# A nanobody interface on a cyanobacterial calcium-binding protein

The target is a calcium-binding protein from Cyanophyceae, the cyanobacteria.

Target sequence: MAIYSGTSGSDVLYGSSFNDSIYGFGGSDSLYGFGGGDYLDGYGGGTEYDDLFGGTGSDTFVLGDSVFGVSYLGLGYATIKDWNASEDYIQVFNGFGQYRLSYEYWEGSSLLDTAIYYNNDLIGVVQDTTNVSISRDFLFV

The site examined combines short strands with adjoining loops, and the binder is a 115-residue nanobody (VHH).

Starting binder sequence: QLQLVESGGGLVQAGGSMRLSCAASRNIDGVRMGWHRQAPGKQRELVAKIYIGFIYVADSVKGRFTISRDNTKNTVYLQMNSLKVEDTAVYYCAARDLLTYDAYWGQGTQVTVSS

On the target, the site includes strand residues Ile3, Ser21, Tyr23 and Tyr39, and loop residues Phe25, Gly44 to Gly46, and Asp65 to Phe68. Numbering is sequential along each chain and follows no antibody scheme. All structures and binding outcomes are computed, and none is measured. Each binder mutant is compared with the parent sequence, the best design up to that point.

## The binder's CDR loops

Replacing tyrosine 101 with histidine in CDR3 is predicted to be a neutral change. Neither version has a reliable placement on the target, so their contacts cannot be compared. The starting design remains the parent sequence.

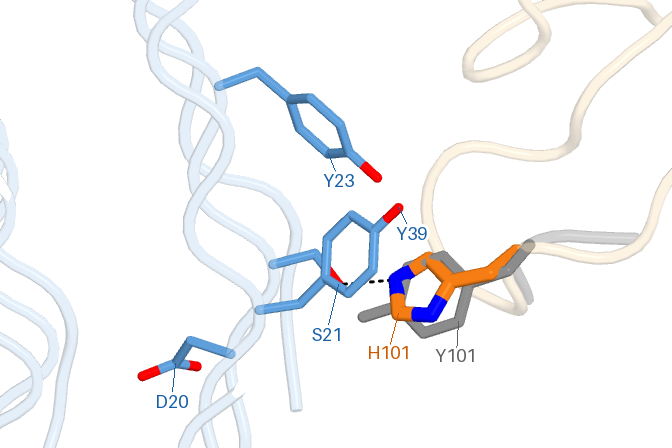
Tyrosine 101 to histidine, with the old side chain gray, the new one orange, and target Asp20, Ser21, Tyr23 and Tyr39 blue. Here and below, any dashes link polar atoms that lie close in one sampled model; the text follows the consensus of the predictions, so the two can differ.

One would expect the mutant combining glycine 34 to tyrosine in CDR1 and arginine 96 to asparagine in CDR3 to bind more weakly than the parent sequence. It adds bulk and removes a positive charge, but its position is uncertain and neither replacement can be singled out.

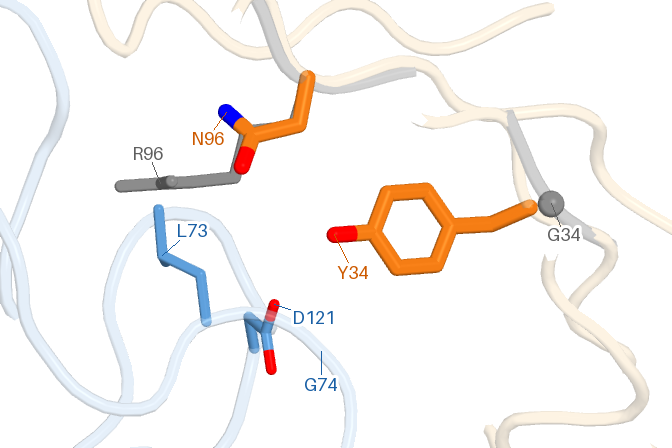
Glycine 34 to tyrosine and arginine 96 to asparagine near target Leu73, Gly74 and Asp121, with the old binder overlaid on the new pose.

The leucine 99 to isoleucine change in CDR3 is predicted to hurt binding. The side chain stays hydrophobic but branches closer to the backbone. No dependable contacts are available to explain the loss.

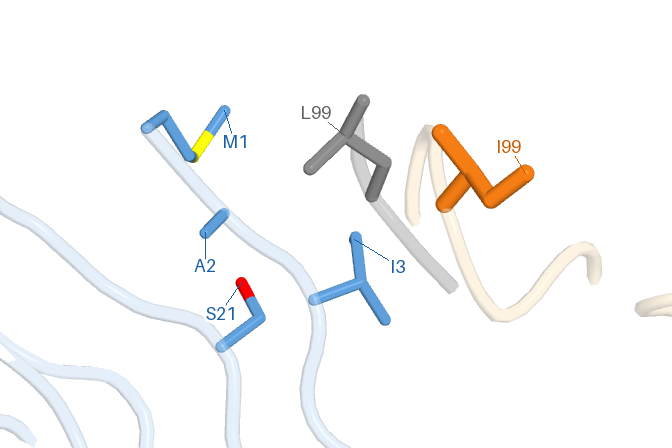
Leucine 99 to isoleucine with target Met1, Ala2, Ile3 and Ser21.

Judged against the parent sequence, tyrosine 51 to phenylalanine in CDR2 confers diminished predicted binding. Only the hydroxyl is removed, which suggests that it contributes, although the complex is too uncertain to identify a partner.

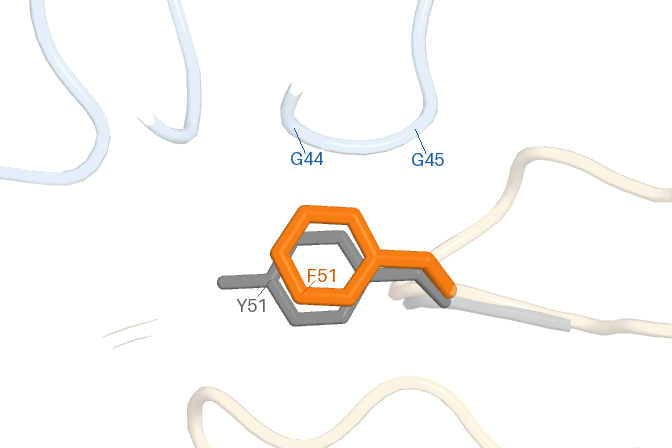
Tyrosine 51 to phenylalanine near target Gly44 and Gly45, with the old binder overlaid on the new pose.

Tyrosine 51 to leucine yields a binder expected to grip the target less firmly. This time both ring and hydroxyl are lost. The pose is still unresolved, but hydrophobic character alone appears not to substitute for tyrosine.

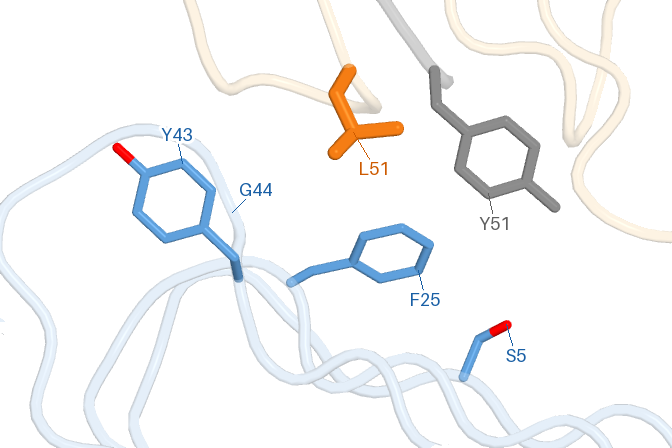
Tyrosine 51 to leucine with target Ser5, Phe25, Tyr43 and Gly44.

In this binder, leucine 98 to tyrosine in CDR3 reduces predicted binding. A larger, more polar ring replaces an aliphatic side chain, with no trustworthy pose to show why that matters. The parent sequence is still the starting design.

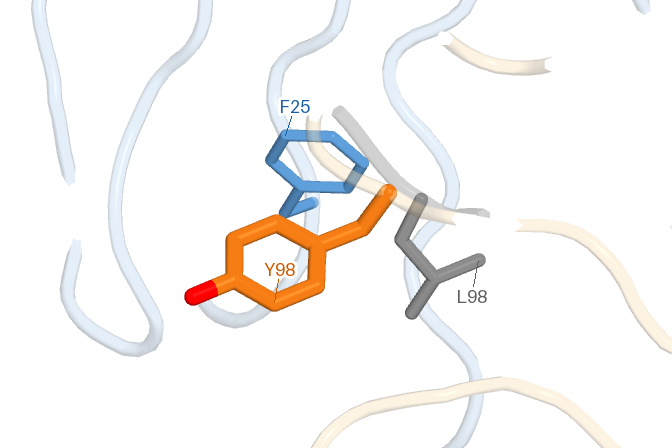
Leucine 98 to tyrosine near target Phe25, with the old binder overlaid on the new pose.

Tyrosine 56 to histidine in CDR2, together with tyrosine 101 to histidine, is predicted to give a better binder. The nanobody now adopts a well-defined pose. Its His56 rests against target Gly45 and hydrogen-bonds to that residue's backbone, while its His101 hydrogen-bonds to target Ser21 and lies against target Tyr39.

Histidine offers a compact ring that can both pack and form hydrogen bonds, plausibly suiting the accessible backbone of a glycine. Since His101 alone is neutral, the gain seems to require His56, either by itself or in partnership. Both replacements are carried forward.

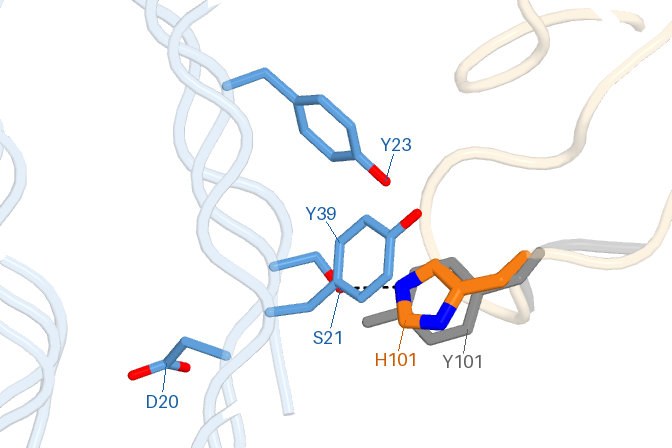
Tyrosine 101 to histidine with target Asp20, Ser21, Tyr23 and Tyr39.

## Around target Tyr23 and Phe25

One would expect the mutant with glycine 34 to serine and leucine 98 to isoleucine to bind far more weakly than the new parent sequence. Beforehand, binder Gly34 only grazes target Phe68, while binder Leu98 lies against target Tyr23 and hydrogen-bonds to it through its own backbone. The mutant loses the defined pose. Altered branching or crowding at the former glycine could be responsible.

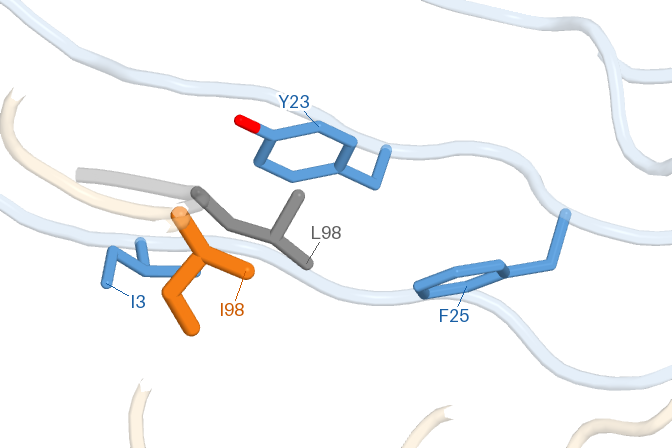
Leucine 98 to isoleucine with target Ile3, Tyr23 and Phe25.

The leucine 98 to phenylalanine change severely hurts predicted binding. Leucine's fit against target Tyr23 gives way to an uncertain placement. Because phenylalanine is also hydrophobic, this single replacement suggests that size and shape matter here.

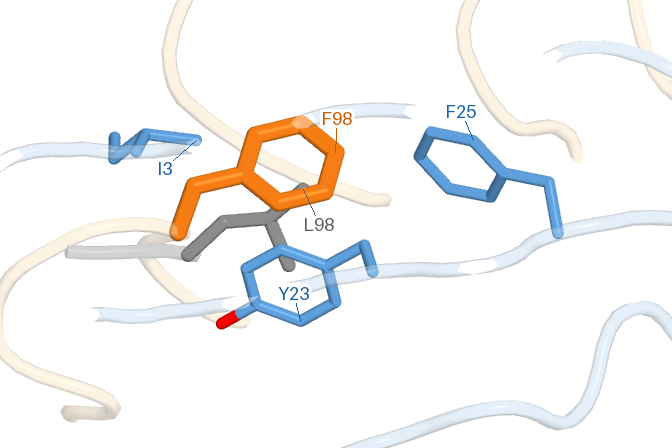
Leucine 98 to phenylalanine with target Ile3, Tyr23 and Phe25.

Judged against the parent sequence, tyrosine 51 to lysine with alanine 95 to proline confers greatly diminished computed binding. Binder Tyr51 normally leans on target Phe25, and binder Ala95 in CDR3 just reaches target Val67. The mutant cannot be placed reliably, perhaps because aromatic packing is lost or because proline constrains the loop backbone.

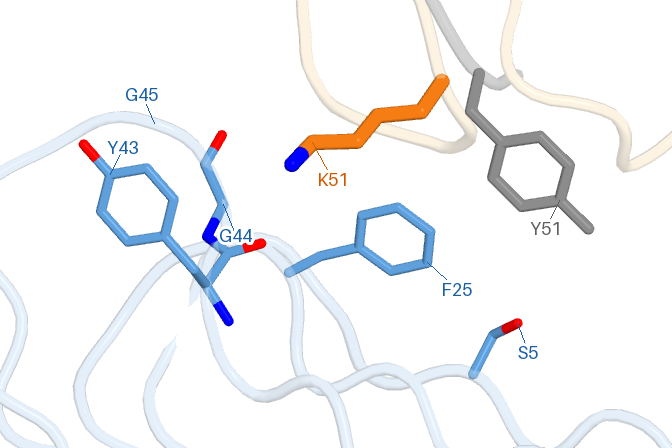
Tyrosine 51 to lysine near target Phe25, Tyr43 and Gly44, with the mutant overlaid on the earlier pose.

Alanine 95 to phenylalanine with histidine 101 to tyrosine yields a binder predicted to grip far less firmly. The pair puts a large ring at a position close to target Val67 and removes the histidine that engages target Ser21 and Tyr39. No clear pose remains, and either replacement could account for that.

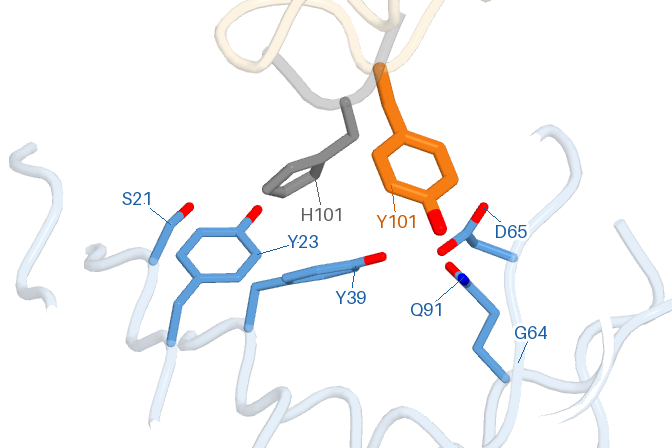
Histidine 101 to tyrosine near target Ser21, Tyr23 and Tyr39, with the mutant overlaid on the earlier pose.

In this binder, leucine 98 to glutamate sharply reduces modelled binding. The leucine that covers target Tyr23 is gone, and the pose becomes indeterminate. A carboxylate is costly to remove from water and is probably a poor match for this aromatic surface.

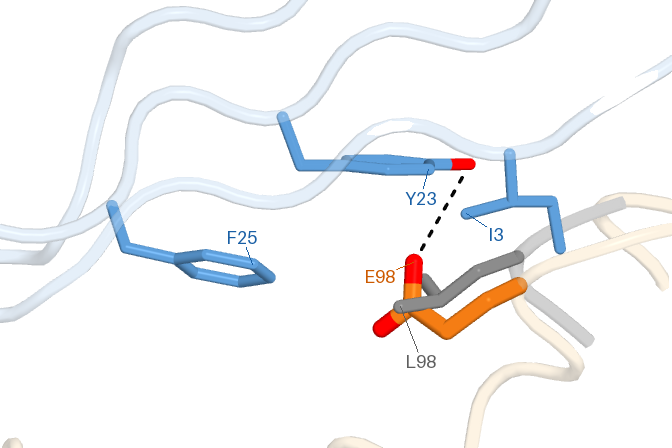
Leucine 98 to glutamate with target Ile3, Tyr23 and Phe25.

Leucine 98 to tryptophan with alanine 103 to glycine, both in CDR3, is predicted to give a much worse binder. In the parent sequence, Ala103 only brushes target Ser66 and Val67, and the mutant has no settled placement. An oversized ring beside target Tyr23 would echo the phenylalanine result, but added flexibility from glycine cannot be excluded. The double-histidine design remains the parent sequence.

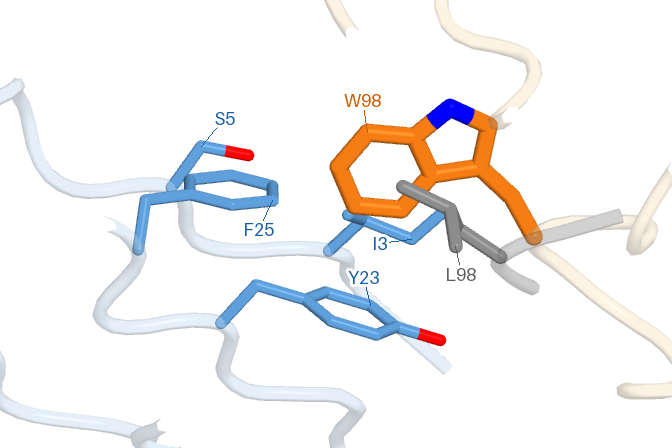
Leucine 98 to tryptophan with target Ile3, Ser5, Tyr23 and Phe25.

## The target loop from Asp65 to Phe68

One would expect the arginine 96 to leucine mutant to bind far more tightly than the parent sequence. Binder Arg96 forms a salt bridge with target Asp65, hydrogen-bonds to target Tyr39, and sits against target Asp65 and Val67. Leucine gives up the polar interactions, keeps the packing and extends it to target Phe68.

A likely explanation is that covering the target's hydrophobic Val67 and Phe68 is worth more than a salt bridge that must compete with water. Leu96 is carried forward.

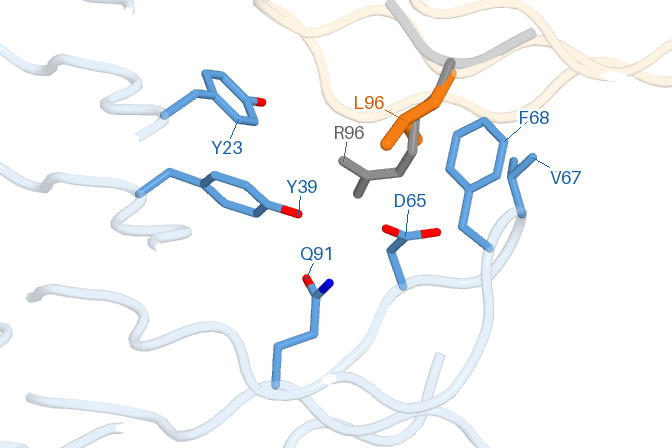
Arginine 96 to leucine with target Tyr39, Asp65, Val67 and Phe68.

The combined change of glycine 34 to lysine and leucine 98 to tyrosine badly hurts predicted binding. In place of glycine's marginal contact with target Phe68, binder Lys34 meets target Val67 and hydrogen-bonds to the backbone of target Ser66. Binder Tyr98 retains the interactions with target Tyr23 and reaches target Phe25, but lacks the backbone hydrogen bond that Leu98 now makes to target Ser21.

The pose also shifts. Binder Arg32 leaves target Phe25 for salt bridges with target Asp41 and Asp65 and a hydrogen bond to the backbone of target Tyr43. In the binder framework, His36 loses its hydrogen bond to the backbone of target Val67, and Leu46 separates from target Phe68. The new polar contacts apparently fail to compensate, and the mutant is not kept.

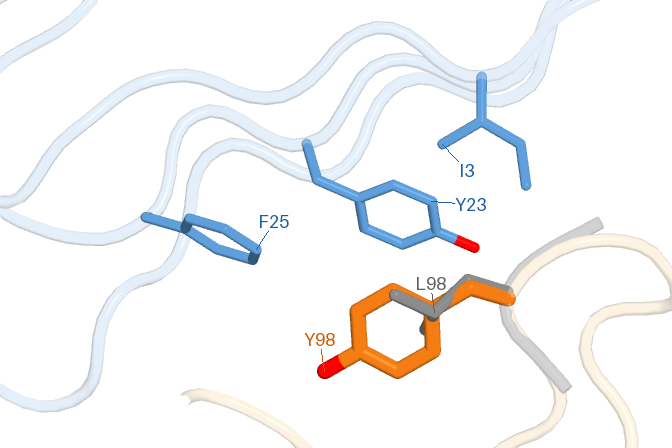
Leucine 98 to tyrosine with target Ile3, Tyr23 and Phe25.

## CDR1 beside target Phe25 and Phe68

Judged against the parent sequence, arginine 32 to lysine with leucine 98 to isoleucine confers diminished predicted binding. Binder Arg32 lies against target Phe25 and Phe68, whereas lysine keeps only the latter contact and forms salt bridges with target Asp41 and Asp65. Binder Ile98 holds on to target Tyr23 and adds target Ile3, but loses the backbone hydrogen bond to target Ser21. Binder Leu96 also parts from target Phe68. Salt bridges again seem a poor exchange for packing, though the two replacements cannot be assessed separately.

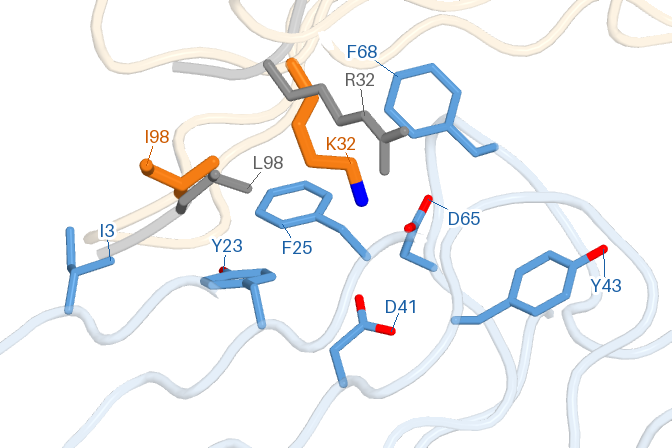
Arginine 32 to lysine and leucine 98 to isoleucine with target Ile3, Tyr23, Asp41, Asp65 and Phe68.

Glycine 30 to aspartate with arginine 32 to asparagine yields a binder expected to grip about as firmly as the parent sequence. Binder Asp30 makes fuller contact with target Ile3 than glycine does, while binder Asn32 keeps target Phe68 but releases target Phe25. Elsewhere, binder Tyr51 gains target Gly44 and Phe68, binder Phe54 trades target Thr7 and Phe25 for Gly44, and binder Leu98 loses its backbone hydrogen bond to target Ser21. Gains and losses appear to cancel, and the parent sequence stands.

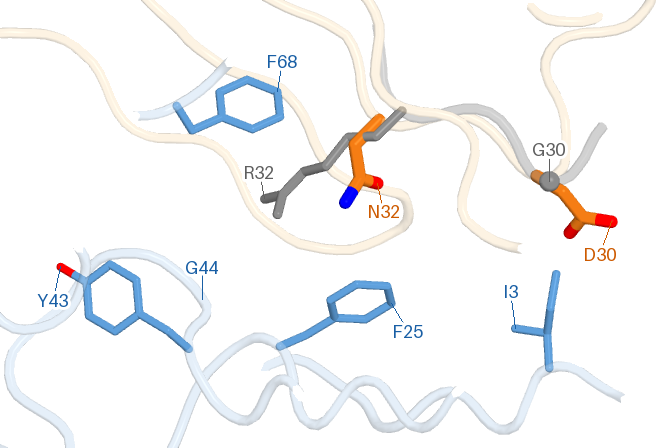
Glycine 30 to aspartate and arginine 32 to asparagine with target Ile3, Phe25, Gly44 and Phe68.

In this binder, arginine 32 to asparagine with alanine 103 to glycine boosts predicted binding. Binder Asn32 again keeps target Phe68 and releases target Phe25, and binder Gly103, like alanine, only skims target Ser66 and Val67. The new contacts arise elsewhere: binder His36 settles against target Phe68, binder Lys49 hydrogen-bonds to the backbone of target Gly44, and binder Phe54 exchanges target Thr7 for Gly44. Smaller side chains may let the surfaces fit more closely, but neither replacement is tested alone. Both are retained.

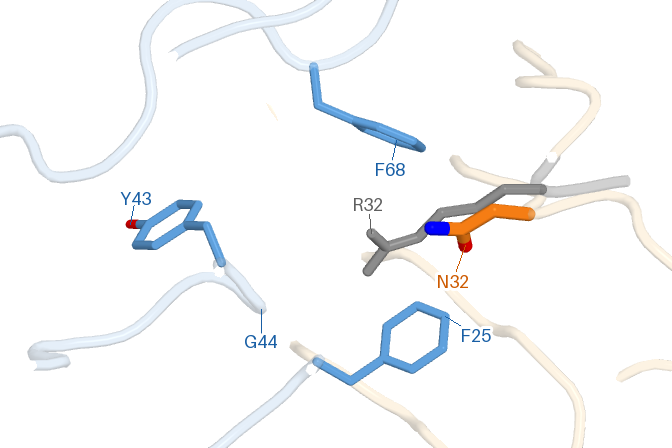
Arginine 32 to asparagine with target Phe25, Tyr43, Gly44 and Phe68.

## The interface as a whole

The best design carries arginine 32 to asparagine, tyrosine 56 to histidine, arginine 96 to leucine, tyrosine 101 to histidine and alanine 103 to glycine. It is predicted to bind far better than the starting design, with a confidently modelled interface.

Final binder sequence: QLQLVESGGGLVQAGGSMRLSCAASRNIDGVNMGWHRQAPGKQRELVAKIYIGFIHVADSVKGRFTISRDNTKNTVYLQMNSLKVEDTAVYYCAALDLLTHDGYWGQGTQVTVSS

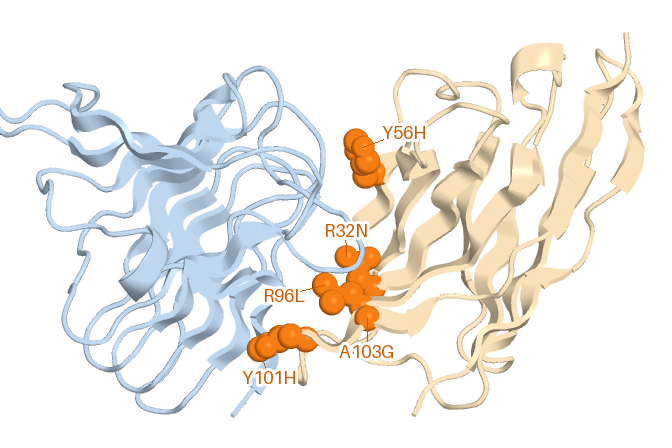
The final complex, with the target pale blue, the binder pale orange, and side chains that differ from the start as orange spheres.

The predictions favor a binder that covers the target's nonpolar surfaces with aliphatic CDR3 side chains: Leu96 on target Val67 and Phe68, Leu98 on target Ile3 and Tyr23, and Leu99 on target Met1 and Ile3. Binder framework residues His36, Leu46 and Trp105 further enclose the target's Val67 and Phe68, while the aromatic CDR2 residues Tyr51 and Phe54 cover target Phe25.

The favored polar contacts are hydrogen bonds. Binder His36, Lys49 and His56 reach the target backbone at Val67, Gly44 and Gly45, respectively, and binder His101 reaches target Ser21. The smaller binder residues Asn32 and Gly103 are favored as a pair.

The predictions disfavor aromatic or acidic side chains at binder position 98, and every tested replacement of binder Tyr51 or Leu99. Keeping binder Gly34 and Ala95 also looks prudent, although that evidence comes only from double mutants. Despite the target's acidic residues, the models give no support to adding salt bridges at the expense of packing around target Phe68.